# Fitting a nanobody to a FeoA-like domain

The most distinctive residue at this site is a strand leucine that the nanobody engages through both its side chain and its backbone. It belongs to the target, a FeoA-like domain-containing protein of ferrous iron transport from Bacteroidota. All structures and binding outcomes here are computer predictions rather than measurements.

Target sequence: MEATADLLLQGEKAKITGLEDGQFSQKLAEMGCVPGTEIIRLYQSSRGSCIAYRIDTYLLGLRKEEARMIKVMPFVPDPLPENTV

Starting nanobody: QVQLVESVGGLVQPGDSLRLSCAASGPVSRIGLMAWFRQVPGKEREFVSHILRDGSTAYADSVEGRFTISRDSAKRTVYLQMNTLAPEDTAAYYCAAWERLSPNDWWLFRLLSWGQGTLVTVSS

Here is the predicted structure of the unmutated complex.
Amino acid sequence: MEATADLLLQGEKAKITGLEDGQFSQKLAEMGCVPGTEIIRLYQSSRGSCIAYRIDTYLLGLRKEEARMIKVMPFVPDPLPENTV
Amino acid sequence: QVQLVESVGGLVQPGDSLRLSCAASGPVSRIGLMAWFRQVPGKEREFVSHILRDGSTAYADSVEGRFTISRDSAKRTVYLQMNTLAPEDTAAYYCAAWERLSPNDWWLFRLLSWGQGTLVTVSS
Repeated sequence: MEATADLLLQGEKAKITGLEDGQFSQKLAEMGCVPGTEIIRLYQSSRGSCIAYRIDTYLLGLRKEEARMIKVMPFVPDPLPENTV
Repeated sequence: QVQLVESVGGLVQPGDSLRLSCAASGPVSRIGLMAWFRQVPGKEREFVSHILRDGSTAYADSVEGRFTISRDSAKRTVYLQMNTLAPEDTAAYYCAAWERLSPNDWWLFRLLSWGQGTLVTVSS
């Protein structure tokens, strides 16, 4: 149910539920990027090193290990049926 | 403060091409990133493409290979070349500008302004 931001799919929206403690989370909090705020994944990185998000009026680019520090509750889409070939 | 004016969009057929432009004015030296977003009525704005001041680009997966973002710094204008258009590309397209805040171990941009939006319709 709770996930981390690196697991969001392109276009998927979630609510931030927590940030890991540290220098990174402190900077995000200073800009108002705190629990309760919505985060949206913009695209899969075309070069594989950076994951882009929109948080309100901010765009934020993170490496996967940094994105894992952002805990989220995804807004639930309809689950995709599993396909067996 | 930063003002953005998009070109007129259009009505086109599947497979056609269309080029949008967005001219920036005001304190344009603050712009670190220009972007295109699009919005289908009843949906949230979705990212299409951006270009940074250093010329690096990124694209949403759904448009990569078909759309190209470019910039003419002398005219303070960004372009979106849209090729192989399909009905799912129908949307209001918005130009947007962001300023860069922090380049440390991650990048962060703050919104300066949106354009008014321009409608692109791809009929079937």

Numbering runs sequentially along each chain rather than by an antibody scheme. The leucine is target L59, in a stretch from T57 to G61 that makes backbone hydrogen bonds with the binder's CDR3. Each step swaps binder residues in the parent sequence, meaning the best design so far.

## Around target L59 and Y58

The L33→F + L101→Q change is predicted to hurt binding badly. In the parent, CDR1's L33 rests on target L59 and CDR3's L101 on target Y58. The variant has no reliable docked structure, and this step alone cannot separate the added bulk at 33 from the added polarity at 101.

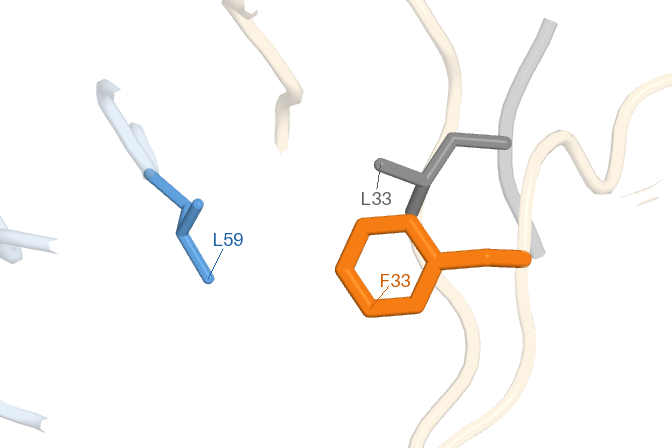
L33→F beside target L59, with the old side chain gray, the new one orange and the target blue. Each close-up shows one of several predicted models, with close polar atoms joined by dashes; a bond that most other predictions lack is treated as absent in the text.

Next to the parent, the F109→V + R110→L variant is predicted to bind far worse. In CDR3, F109 pairs its backbone with target L59, while R110 lies against target Y58. No convincing complex forms after the swaps, and either could be responsible.

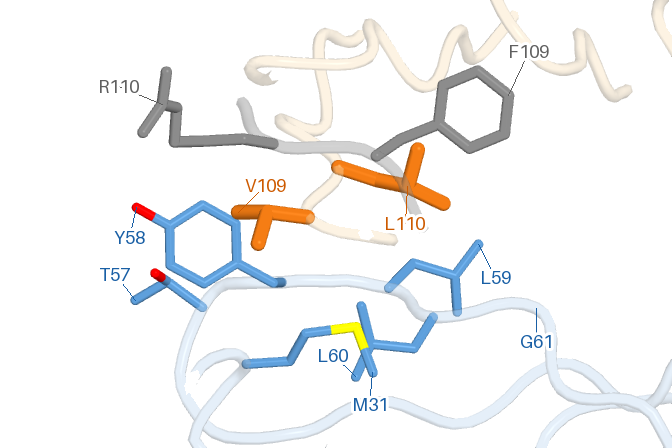
F109→V + R110→L with target M31 and T57 through G61.

For the R110→K variant, the modelled interface binds about the same. Lysine leans on target Y58 just as arginine does, suggesting that either long, positively charged side chain can cover this ring. The parent stays.

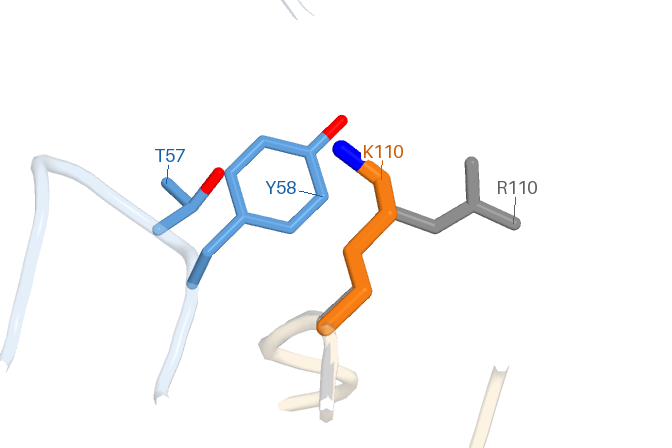
R110→K near target T57 and Y58.

With L33→P on the binder, predicted affinity drops sharply. Leucine's contact with target L59 gives way to an unresolved binding mode. Proline is shorter and constrains the backbone, so it may both miss L59 and distort CDR1.

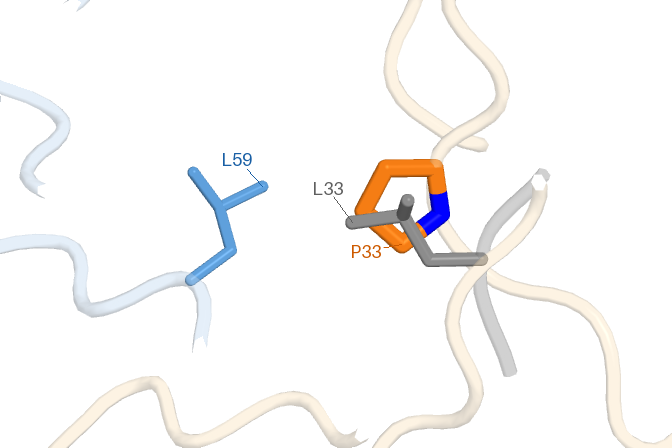
L33→P beside target L59.

## The middle of CDR3 and the CDR2 edge

The predicted effect of D105→T on binding is neutral. This CDR3 aspartate only grazes target R63, and threonine finds no lasting partner. Binder W107 also slips off target C50 and A52, so those contacts, like the negative charge at 105, look dispensable.

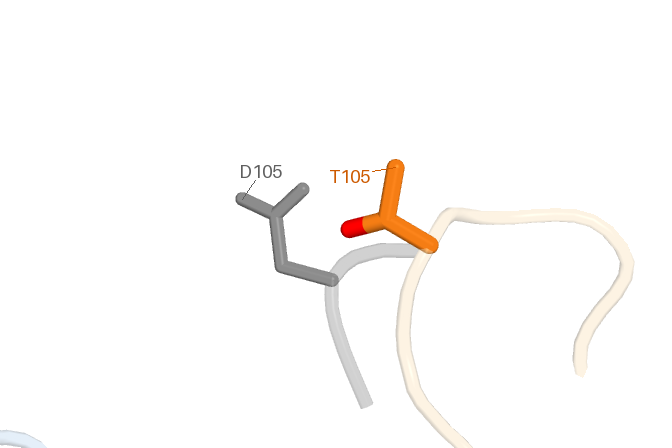
D105→T, with the old binder overlaid on the new pose and no target residue near enough to draw.

So here's the deal with A58→P: it is expected to bind about the same. Alanine and proline both sit against Y43, in a target loop, so this CDR2 position apparently tolerates a small, rigid replacement.

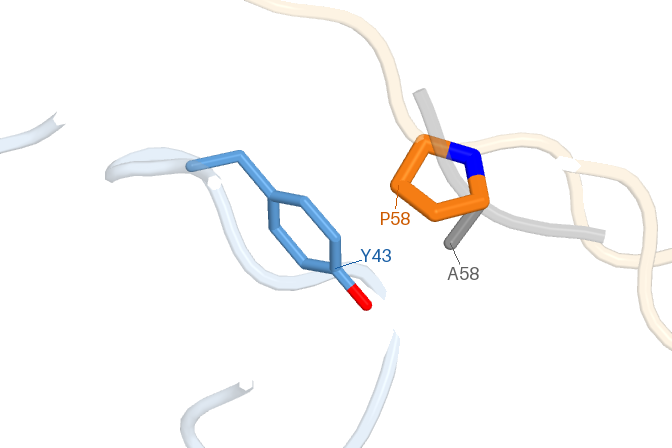
A58→P against target Y43.

The W106→R + L108→R change in CDR3 is neutral for predicted binding. W106 lies on target F24, K27 and L60. Arginine there touches M31 and L60, hydrogen-bonds to the G61 backbone and forms a salt bridge with E66, but sits near K27's like charge. At 108, arginine keeps leucine's contacts with target M31 and L60 and loses Y58. Gains and losses plausibly cancel.

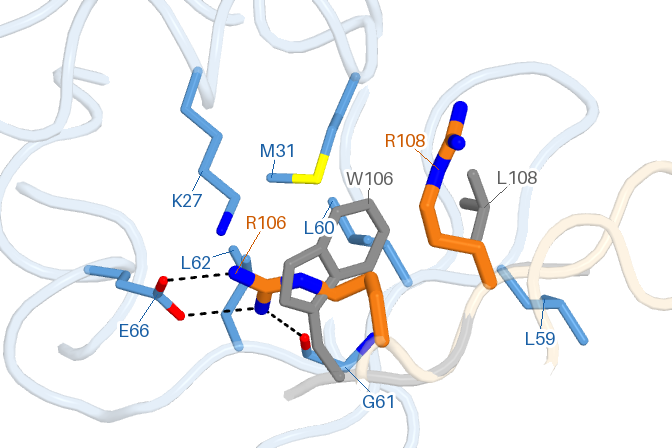
W106→R + L108→R with target K27, M31, L59 through L62 and E66, the old binder overlaid on the new pose.

Compared with the parent, L101→F is predicted to bind about equally well. Phenylalanine takes over leucine's contact with target Y58. Binder W106 picks up target L28 while W107 leaves C50 and A52, and the extra ring brings no net benefit.

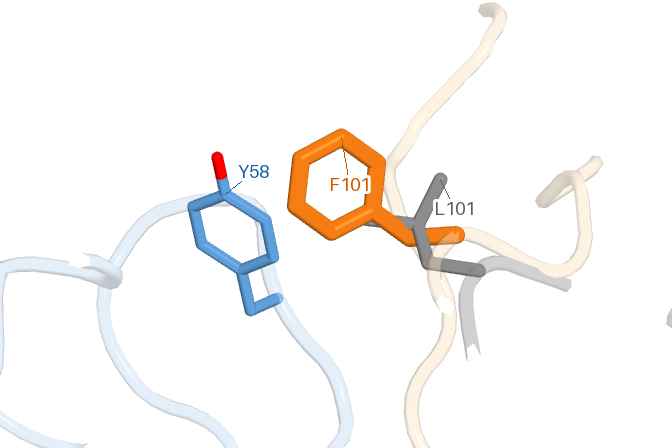
L101→F at target Y58, with the old binder overlaid on the new pose.

For W106→L + R110→K, the computed interface binds no differently. Leucine at 106 keeps target L60 but gives up F24 and K27, while lysine at 110 touches T57 as well as Y58. Binder W107 again loses target C50 and A52. Tryptophan seems optional at 106, and the starting design remains the parent.

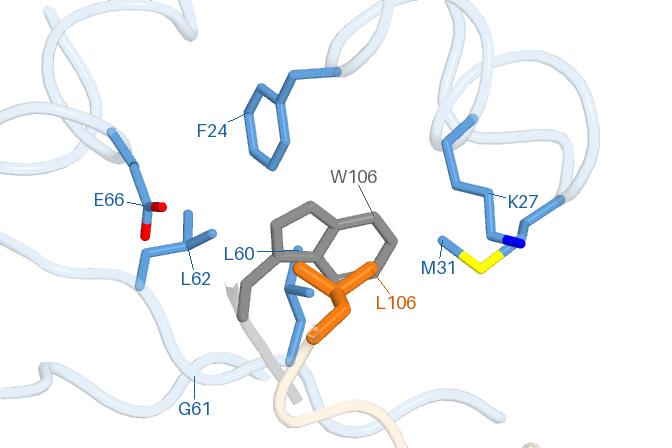
W106→L with target F24, K27, M31, L60 through L62 and E66.

## Side chains facing target L59

With L33→F alone, predicted affinity falls steeply. The leucine contact with target L59 is replaced by no dependable pose, so this swap is enough to account for the earlier result with L101→Q. Since proline fares as poorly, the position probably needs leucine's particular size and shape.

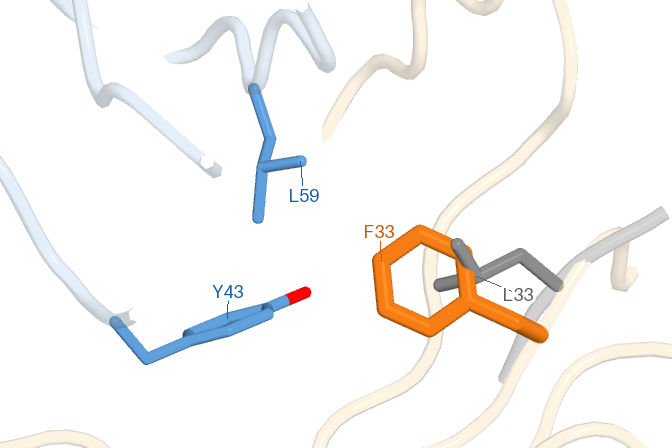
L33→F near target Y43 and L59.

The effect of F109→R on predicted binding is a large reduction, with no trustworthy complex to inspect. F109's contact with target L59 is a backbone hydrogen bond, which arginine could also make, so the contacts don't explain this. The phenyl ring may help hold CDR3 in shape.

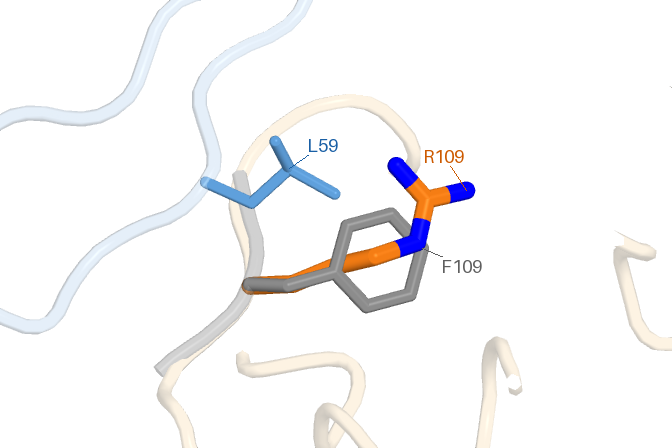
F109→R beside target L59.

Here's the deal with A58→K + W98→Y: it is predicted to bind better. Lysine keeps alanine's contact with target Y43. In CDR3, tyrosine stays on target L59 but lacks tryptophan's hydrogen bond to the T57 backbone. The contacts offer no clear reason for the gain, and neither swap can be credited alone. Both enter the parent sequence.

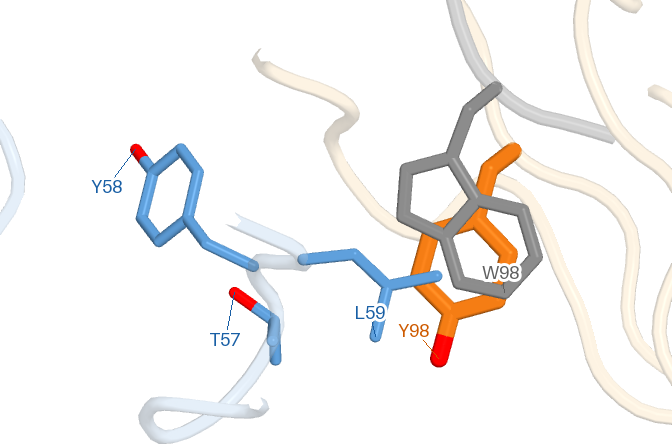
W98→Y with target T57, Y58 and L59.

## Target M31 and the paired strand

The L108→Y change helps predicted binding. Tyrosine retains leucine's contacts with target M31, Y58 and L60 and adds a hydrogen bond to the M31 backbone. Binder W106 gains target L62 and E66, while framework D61 loses its hydrogen bond to target Q10. The ring likely covers the hydrophobic patch while its hydroxyl anchors at the edge. Y108 is carried forward.

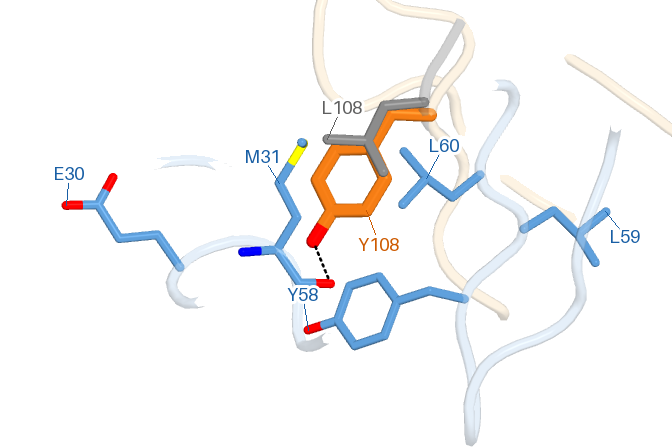
L108→Y with target E30, M31, Y58, L59 and L60.

Next to this new parent, K58→L + F109→W is modelled to bind far worse. Leucine keeps target Y43 and adds S45. Tryptophan preserves the backbone bond to target L59 and also presses against that residue, while framework F37 loses target R54. The larger ring may shift the binder, though the swap at 58 could contribute. Extra contacts evidently guarantee nothing.

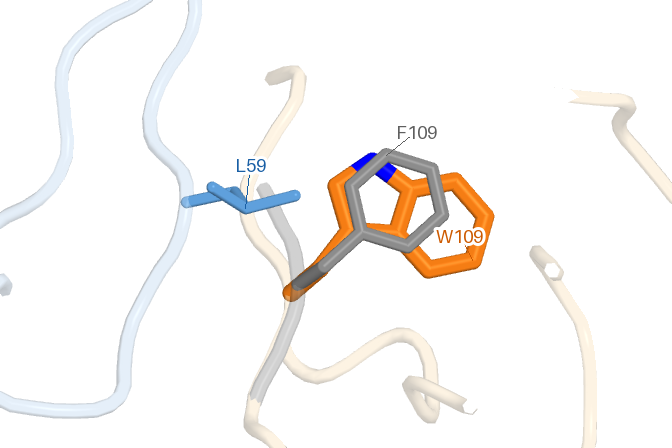
F109→W beside target L59.

For the L111→F variant, the predicted interface binds worse. Both residues at this CDR3 position touch target T57 and pair with its backbone. Unchanged contacts leave the cause open, though the ring may fit less comfortably than leucine.

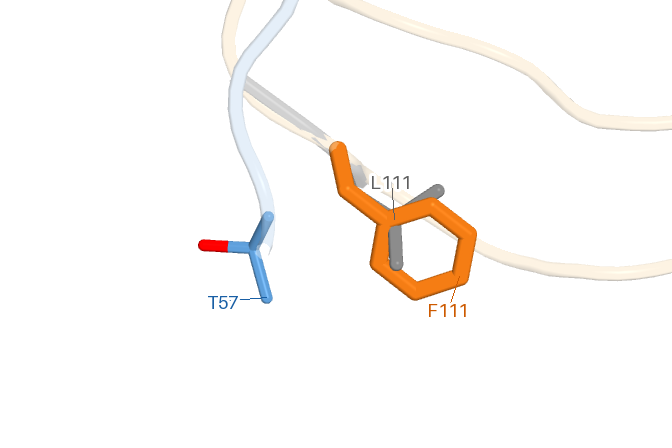
L111→F against target T57.

With Y98→V + Y108→S on the binder, predicted affinity is greatly decreased. The parent's tyrosines cover target L59 and the patch of M31, Y58 and L60, and the variant has no credible docked arrangement. Smaller side chains probably leave gaps, but their separate costs are unknown.

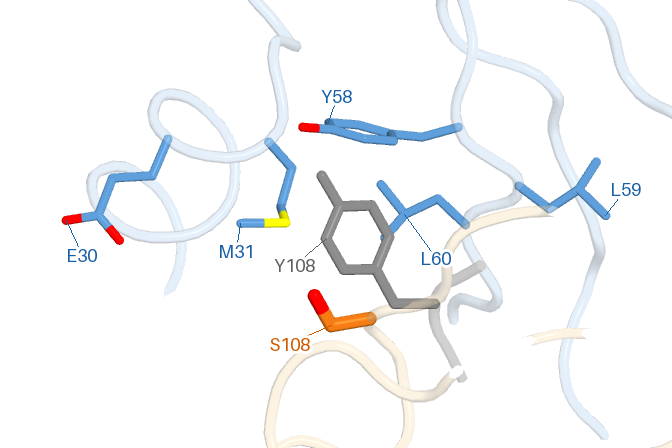
Y108→S with target E30, M31, Y58, L59 and L60.

## The whole interface

The best design carries A58→K + W98→Y + L108→Y. It is predicted to bind far better than the start, with moderate confidence in the modelled interface.

Final nanobody: QVQLVESVGGLVQPGDSLRLSCAASGPVSRIGLMAWFRQVPGKEREFVSHILRDGSTKYADSVEGRFTISRDSAKRTVYLQMNTLAPEDTAAYYCAAYERLSPNDWWYFRLLSWGQGTLVTVSS

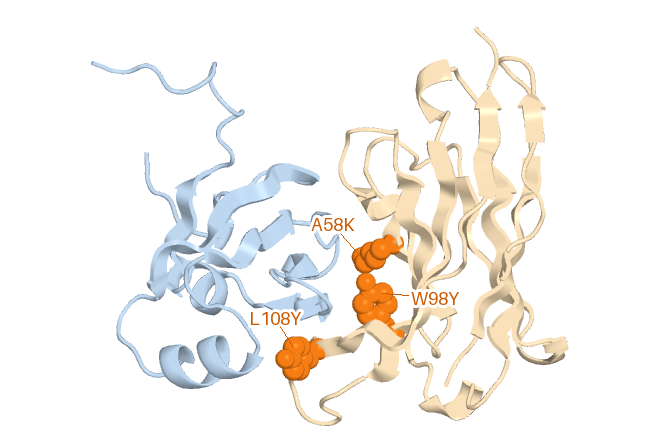
The whole final complex, target pale blue and binder pale orange, with side chains that differ from the start as orange spheres.

## What this target wants

The predictions favor a CDR3 that pairs backbones with the target strand: binder W107 with G61, F109 with L59, and L111 with T57. Around that pairing, they favor leucine at 33 and an aromatic at 98 against target L59, phenylalanine at 109 and leucine at 111. The clearest isolated gain is tyrosine at 108, which combines hydrophobic coverage with a hydrogen bond to target M31.

Binder K58 is favored only as tested, alongside Y98. It shares target Y43 with binder F47 and H50, which, like W107, are never varied. Positions 101, 105, 106 and 110 tolerate some substitutions without predicted benefit.

The predictions argue against phenylalanine or proline at 33, arginine at 109, phenylalanine at 111, and shrinking 98 and 108 together. Valine and tryptophan at 109 are also suspect, although each appears only with another swap.